# Swapping side chains in a nanobody against a Zoogloea regulator

The target is a helix-turn-helix transcriptional regulator from Zoogloea.

Target sequence: MWEDRIVCRLRNSSYRRRNGLDAAAAFGKVLRRLRRQRGLTQEQLGLESDLRRTYVSVLELGRQQPSLTTILKLAAALGEPPGALVDLAADELRRGHHKPRQS

Starting nanobody, numbered sequentially along its chain: EVQLVESGGGVVQPGGSLRLSCAASGSISNARVMAWYRQAPGKQRELVALIYRRGYTNSADSVKGRFTISRVNAKDTVYLQMNSLRPEDTALYYCYMFFLTSGGVDFYWGQGTLVTVSS

Folding the sequences together gives this model.
């Protein structure tokens, strides 16, 4: 009764949200947003970037981190500069760490 | 290797029109994405419009209904028809093309053509 509940709360409260899963989730949100802005289905984006539709789905769900080559293919197919998806993913992570500054 | 040369920029009054051209040194029939970007002084470069190999297009909200991207494969040229121009459209306009190759990805950028919209 005592070990699992305490450990789960301690583990959920801090460190694990800052791991690569947060970055993969941020990338997936950016990818889905840009794909929808371009009016593309996952299949169409896959065709234009030479990726399988199922892999596009896995990336959008944040279940895997993309390789550098995959990031470059996706950015190009979305009509974005090579580093744009990474910059936008970093912005998504910053929104998740929001802390109001006093002025 | 593909070289892109933009042309058609210039000075025009608000409400005017321009047609930008991007001539490629090689075939564009297999380009996956062809696009126009712009960058105004002090601002980040932004996507204006793009056209996919399969023919579907997309445009930034700020230019929807005013700008039209098109391609003529026989001329290896991509166009941007700009109508109802506004001062905020003043920028350096860049052509972009993306190709998939057996060895990876190829990206090409032009040097840009300047569009100035002033009253």
């Amino acid at each position: 009764m005592w070990e699992d509940r305490i450990v789960c709360r301690l583990r959920n409260s801090s460190y694990r949200r800052r791991n690569g899963l947060d970055a993969a989730a941020a990338f997936g949100k950016v990818l889905r947003r840009l794909r929808r802005q371009r009016g593309l289905t996952q299949e169409q984006l896959g065709l234009e970037s030479d990726l399988r539709r199922t892999y596009v789905s896995v990336l959008e769900l944040g279940r895997q981190q993309p390789s550098l080559t995959t990031i470059l293919k996706l950015a190009a197919a979305l009509g974005e500069p090579p580093g744009a998806l990474v910059d936008l993913a970093a912005d998504e992570l910053r929104r998740g760490h929001h802390k109001p500054r006093q002025s | 290797e593909v070289q892109l040369v933009e042309s058609g920029g210039g000075v025009v009054q608000p409400g005017g029109s321009l047609r930008l051209s991007c001539a490629a040194s090689g075939s564009i029939s297999n380009a996956r994405v062809m696009a126009w970007y712009r960058q105004a002084p002090g601002k980040q470069r932004e996507l204006v419009a793009l056209i996919y190999r399969r023919g579907y297009t997309n445009s930034a909200d700020s230019v929807k209904g005013r700008f039209t991207i098109s391609r003529v494969n026989a001329k290896d040229t991509v166009y941007l028809q700009m109508n109802s121009l506004r001062p905020e459209d003043t920028a350096l306009y860049y052509c972009y093309m993306f190709f998939l190759t057996s060895g990876g990805v190829d990206f090409y950028w032009g040097q840009g053509t300047l569009v100035t919209v002033s009253s």

All structures and binding outcomes here are computed predictions, untested by experiment.

## Trial 1

Does Y56→L improve predicted binding to the target?

Result: No, it is roughly neutral. In the binder's CDR2, tyrosine lies against target L40, Q44 and E48 and hydrogen-bonds to E48. Leucine only grazes L40 and Q44, so that bond seems dispensable. The parent sequence, meaning the best design so far, stays unchanged.

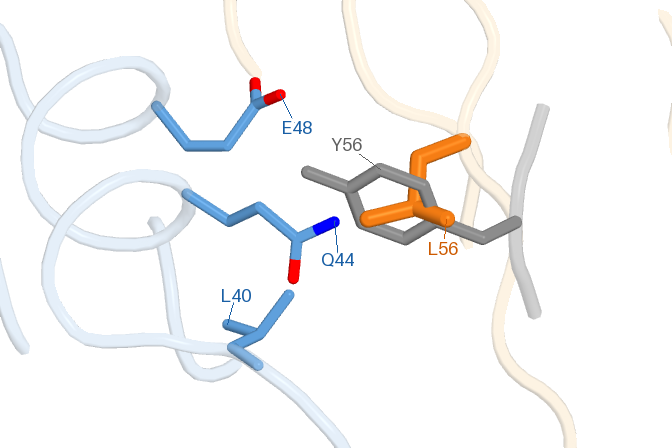
Y56→L near target L40, Q44 and E48, with the old side chain gray, the new orange and target residues blue. The close-ups each come from a single predicted structure, whose polar contacts are dashed; the discussion ignores those that don't recur across predictions.

## Trial 2

Is the L50→F + Y52→R variant predicted to bind less well than the parent sequence?

Result: Yes, less well. In CDR2, binder L50 brushes the target, while Y52 rests on target L40 and E48 and hydrogen-bonds to the A77 backbone. The variant cannot be placed reliably; crowding at 50 or losing the ring at 52 might be responsible.

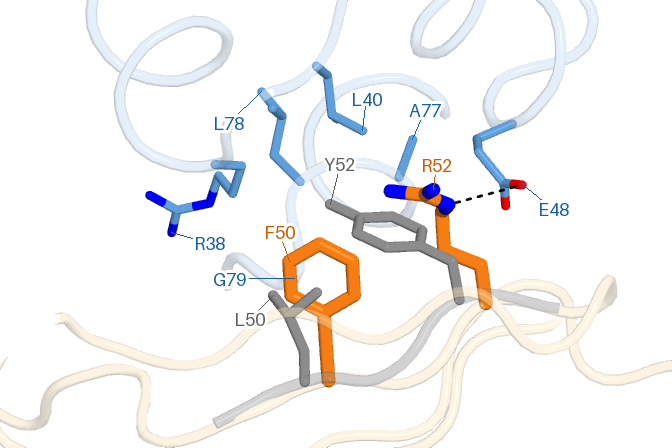
L50→F + Y52→R near target R38, L40, E48 and A77.

## Trial 3

Good or bad for predicted binding: F98→L + L100→E?

Result: Bad. In CDR3, binder F98 covers target A76, and L100 meets target S49 and K73. Glutamate could in principle pair with that lysine, but no dependable binding geometry emerges, and neither swap can be singled out.

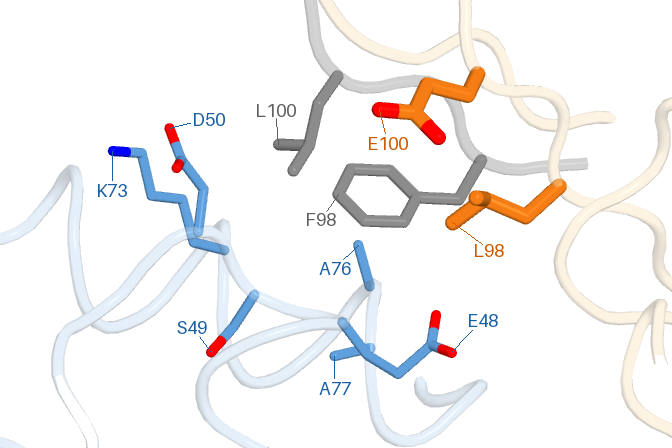
F98→L + L100→E near target S49, K73 and A76.

## Trial 4

Does R32→Q + Y52→F improve modelled binding?

Result: No, it makes binding worse. Binder R32, in CDR1, hydrogen-bonds to the backbone of target L47, as Y52 does to target A77. The swaps remove a charge and a hydroxyl, leaving the new contacts uncertain.

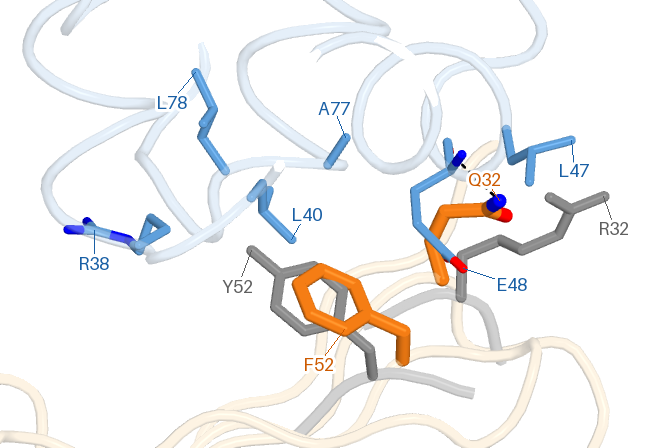
R32→Q + Y52→F near target L40, L47, E48 and A77.

## Trial 5

Is L50→S + Y56→H + F98→I + L100→F expected to bind less well than the parent sequence?

Result: Yes, less well. These swaps reshape CDR2 beside target L40 and E48, and CDR3 beside target K73 and A76. Without a trustworthy model of the complex, the cause stays open.

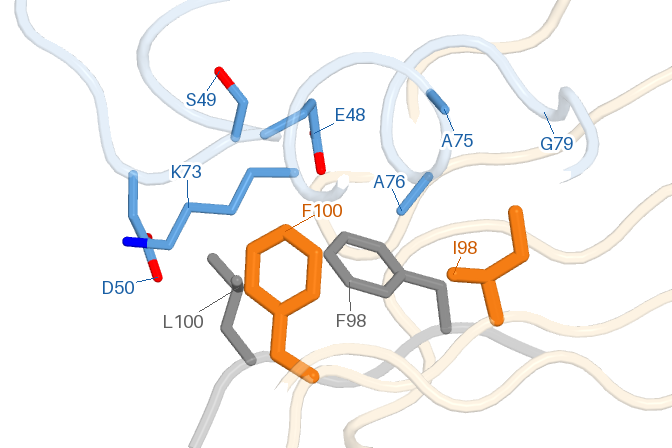
F98→I + L100→F near target S49, K73 and A76.

## Trial 6

Good or bad for predicted binding: V33→S?

Result: Good. In CDR1, valine leans on target A77, whereas serine hydrogen-bonds to the backbone of target A76. Binder R32 also gains a salt bridge with target D50 and contact with A76, and binder R54 settles against target E48. A small hydroxyl seems to suit this exposed backbone. The swap joins the parent sequence.

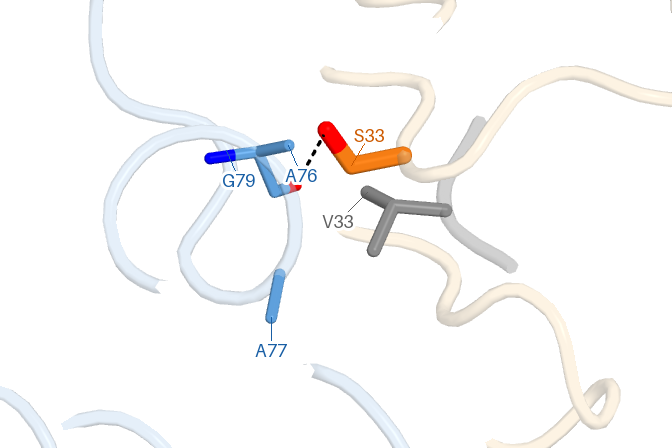
V33→S near target A76, A77 and G79.

## Trial 7

Does R53→Y improve predicted binding?

Result: No, it weakens it. This CDR2 arginine only skims target L47, E48 and D50. With tyrosine, binder residues 53 and 54 both bond to E48 through their backbones, but R54 loses its salt bridge to it. These contacts alone do not explain the decline.

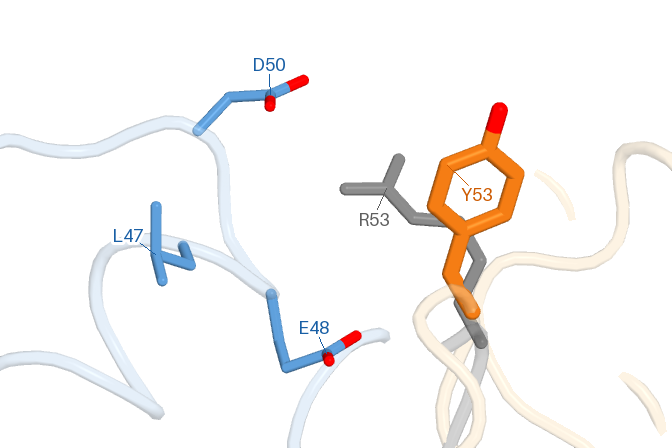
R53→Y near target L47, E48 and D50.

## Trial 8

Is the Y96→D variant predicted to bind less well than the parent sequence?

Result: Yes, far less well. Binder Y96, in CDR3, lies over target G79 and E80 and hydrogen-bonds to the E80 backbone. Aspartate would bring negative charge near that glutamate, so repulsion is plausible, though the variant's placement is unreliable.

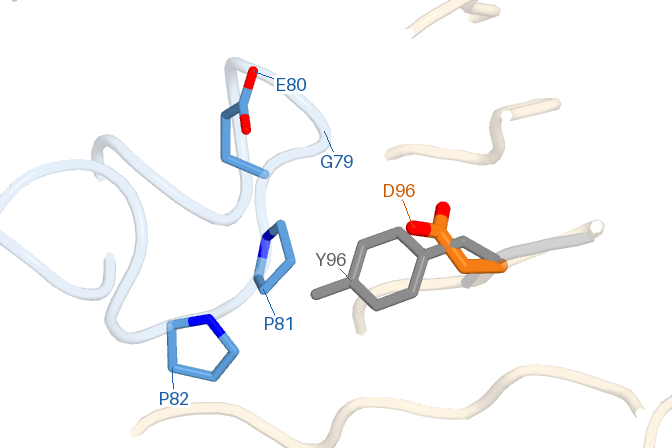
Y96→D, laid onto the parent sequence's pose, near target G79, E80 and P81.

## Trial 9

Good or bad for modelled binding: Y52→F + R53→K?

Result: Good, by a large margin. Binder F52 keeps the ring against target L40 and E48 and also reaches R38. Binder K53 and R54 form backbone hydrogen bonds to E48, while the R54 salt bridge disappears.

That same exchange accompanied a decline in trial 7, so the gain may come from the more hydrophobic ring, or from lysine fitting better. Neither swap is tested alone, and F52 was also part of the poorer design in trial 4. Both swaps carry forward.

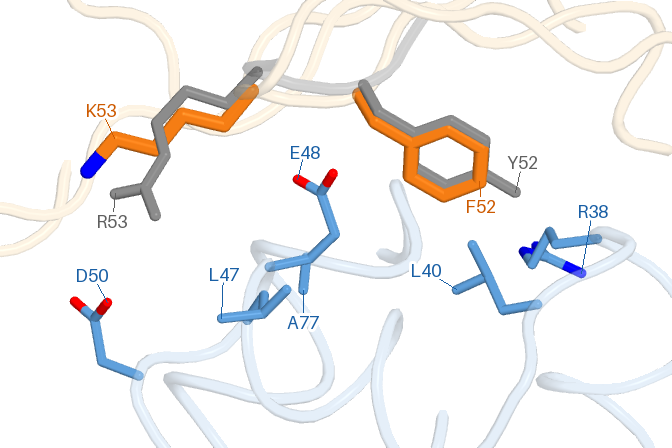
Y52→F + R53→K near target R38, L40 and E48.

## Trial 10

Does R32→G improve predicted binding?

Result: No, it makes binding far worse. Binder R32 now bonds to the target E48 backbone, pairs with D50 and rests on A76. Glycine holds no lasting contact, and CDR3's contacts shift. Removing the side chain probably costs packing and may loosen CDR1.

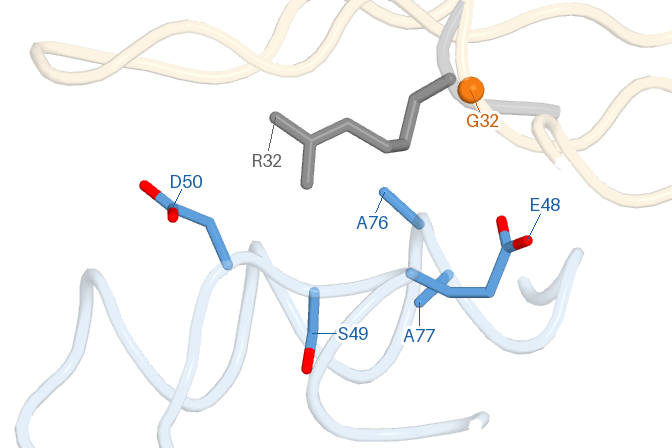
R32→G near target E48, D50 and A76.

## Trial 11

Is R32→M + Y96→W expected to bind less well than the parent sequence?

Result: Yes, much less well. Methionine cannot keep arginine's salt bridge with target D50, and tryptophan puts a bulkier ring where tyrosine meets target G79 and E80. Either could matter, since no clear bound arrangement emerges.

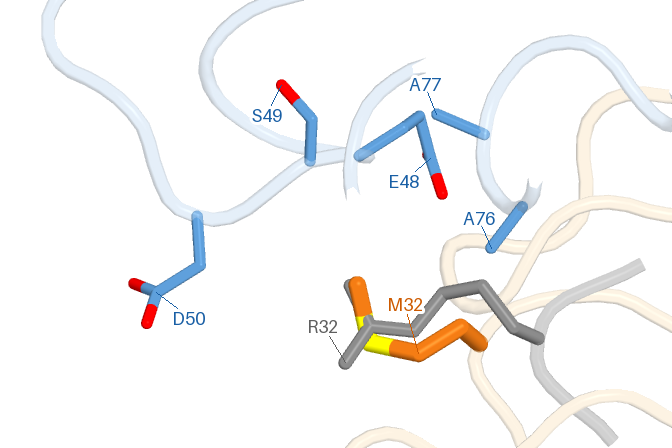
R32→M near target E48, D50 and A76.

## Trial 12

Good or bad for predicted binding: K53→Q?

Result: Bad. Glutamine keeps the backbone hydrogen bond to target E48, and binder Y56 even gains contact with target Q44, so the contacts offer no explanation. Lysine's charge may help at a distance, near the acidic E48 and D50.

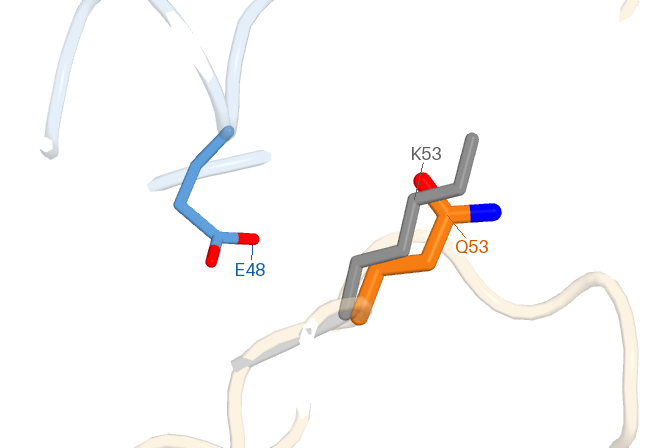
K53→Q near target E48.

## Trial 13

Does R32→N + Y56→L + Y96→N + F107→I improve modelled binding?

Result: Yes. Binder N32 still touches target A76 but gives up the bonds to E48 and D50. Binder residue 56 shifts from target L40 to Q44, and 107 from target P82 to P81. N96 makes no stable contact, while binder F98 leaves target A75 and spreads over G79, E80 and P81.

Smaller neighbours may let F98 take over the surface that Y96 covered, although no swap can be credited separately. Evidently the D50 salt bridge is not essential here. All four enter the parent sequence.

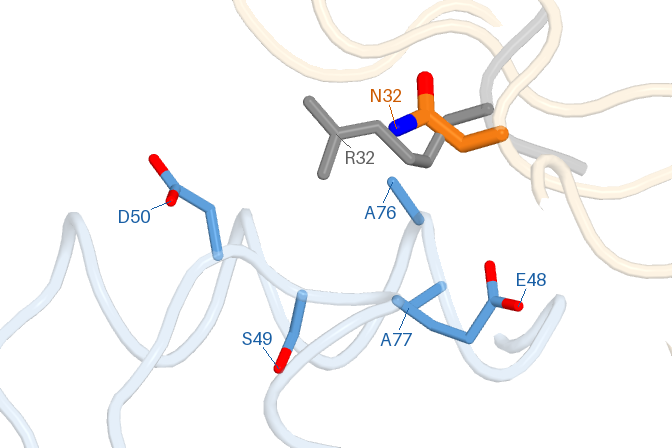
R32→N near target E48, D50 and A76.

## Trial 14

Is S33→T + K53→R + R54→S + L100→N predicted to bind less well than the parent sequence?

Result: Yes, far less well. Binder T33 adds a bond to the target A77 backbone, R53 pairs with target D50, and S54 hydrogen-bonds to target E48. Yet packing is lost: binder residue 54 leaves target L47 and E48, residue 100 leaves target L72 and K73, and the binder's framework L47 leaves target R38. The extra polar bonds apparently cannot compensate.

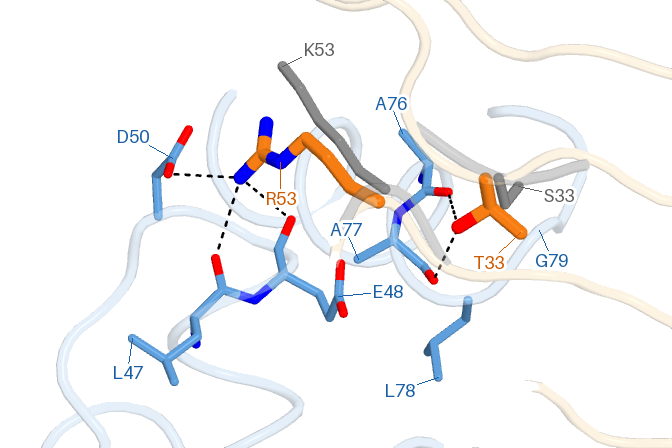
S33→T + K53→R near target E48, D50, A76 and A77.

## Trial 15

Good or bad for predicted binding: G55→D + N58→D + F98→L + V105→L?

Result: Very bad. In CDR2, binder G55 grazes target E48 and N58 meets target R38. In CDR3, F98 and V105 together cover target L72, A76 and the G79 to P82 loop. An acid near E48 or the missing ring could hurt, but the modelled complex is too uncertain to tell.

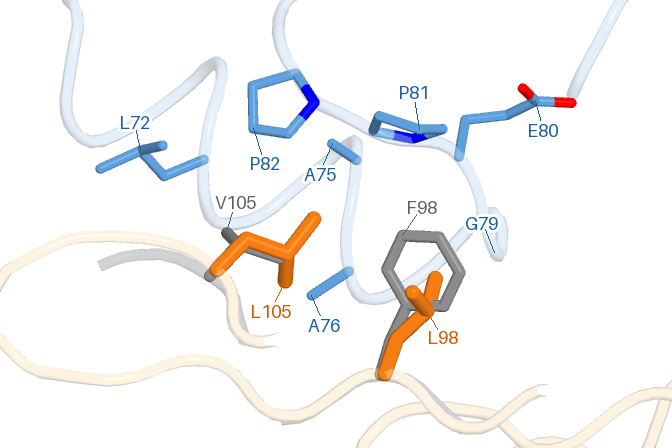
F98→L + V105→L near target L72, A76, P81 and P82.

## Trial 16

Does N58→K improve predicted binding?

Result: No, it makes binding far worse. The binder's neutral N58 sits against target R38. Lysine would bring two positive charges together, a likely explanation, although the variant finds no convincing position on the target.

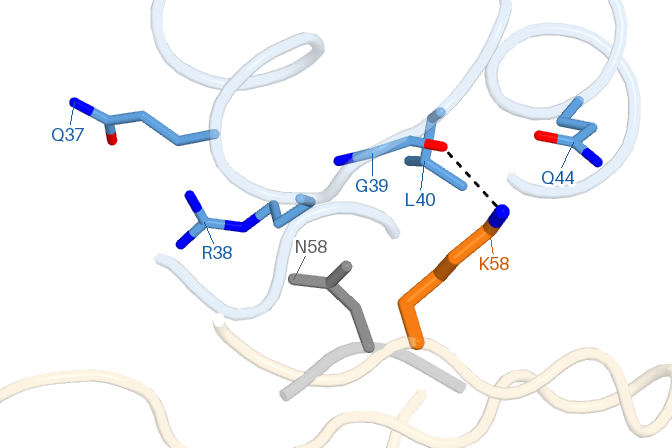
N58→K near target Q37, R38 and L40.

## Trial 17

Is R54→Y + L100→F expected to bind less well than the parent sequence?

Result: Yes, much less well. Binder R54 lies along target L47 and E48, and L100 against target L72 and K73. Rigid rings may fit these sites poorly, but their contacts cannot be established.

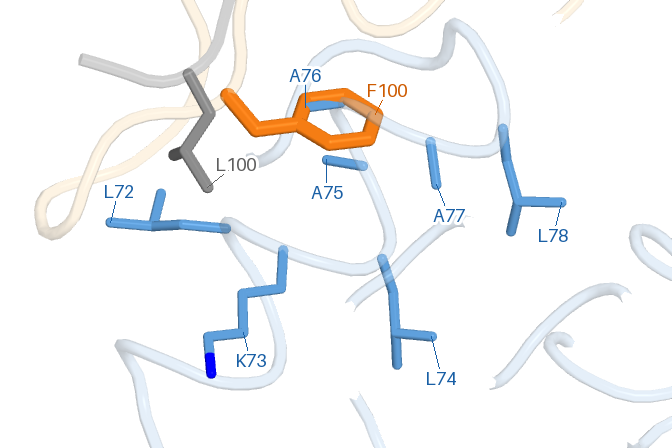
L100→F, laid onto the parent sequence's pose, near target L72, K73 and A76.

## What does this target want from a binder?

The best design comes from trial 13 and is predicted to bind far better than the start. It carries R32→N + V33→S + Y52→F + R53→K + Y56→L + Y96→N + F107→I.

Final sequence: EVQLVESGGGVVQPGGSLRLSCAASGSISNANSMAWYRQAPGKQRELVALIFKRGLTNSADSVKGRFTISRVNAKDTVYLQMNSLRPEDTALYYCNMFFLTSGGVDIYWGQGTLVTVSS

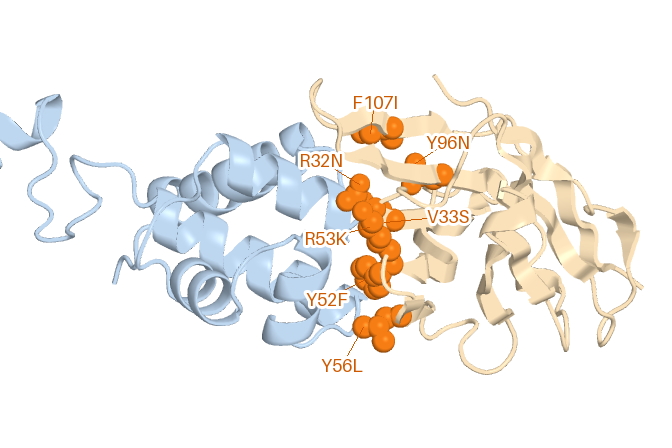
The final complex, with the target pale blue, the binder pale orange and changed side chains as orange spheres.

In CDR1, the predictions favor serine at 33, bonding to the target A76 backbone, and a side chain at 32 that reaches A76. In CDR2, they favor a hydrophobic ring at 52 against target R38, L40, E48 and A77, positive K53 and R54 beside target E48, and neutral N58 against target R38. Position 56 accepts tyrosine or leucine. In CDR3, they favor hydrophobic F98, L100, V105 and I107 across target L72, K73, A76 and the following loop, though that evidence comes from combined swaps.

The predictions argue against glycine at binder position 32, tyrosine or glutamine at 53, lysine at 58 and aspartate at 96. More broadly, they suggest avoiding like charges across the interface and keeping close packing rather than trading it for extra hydrogen bonds.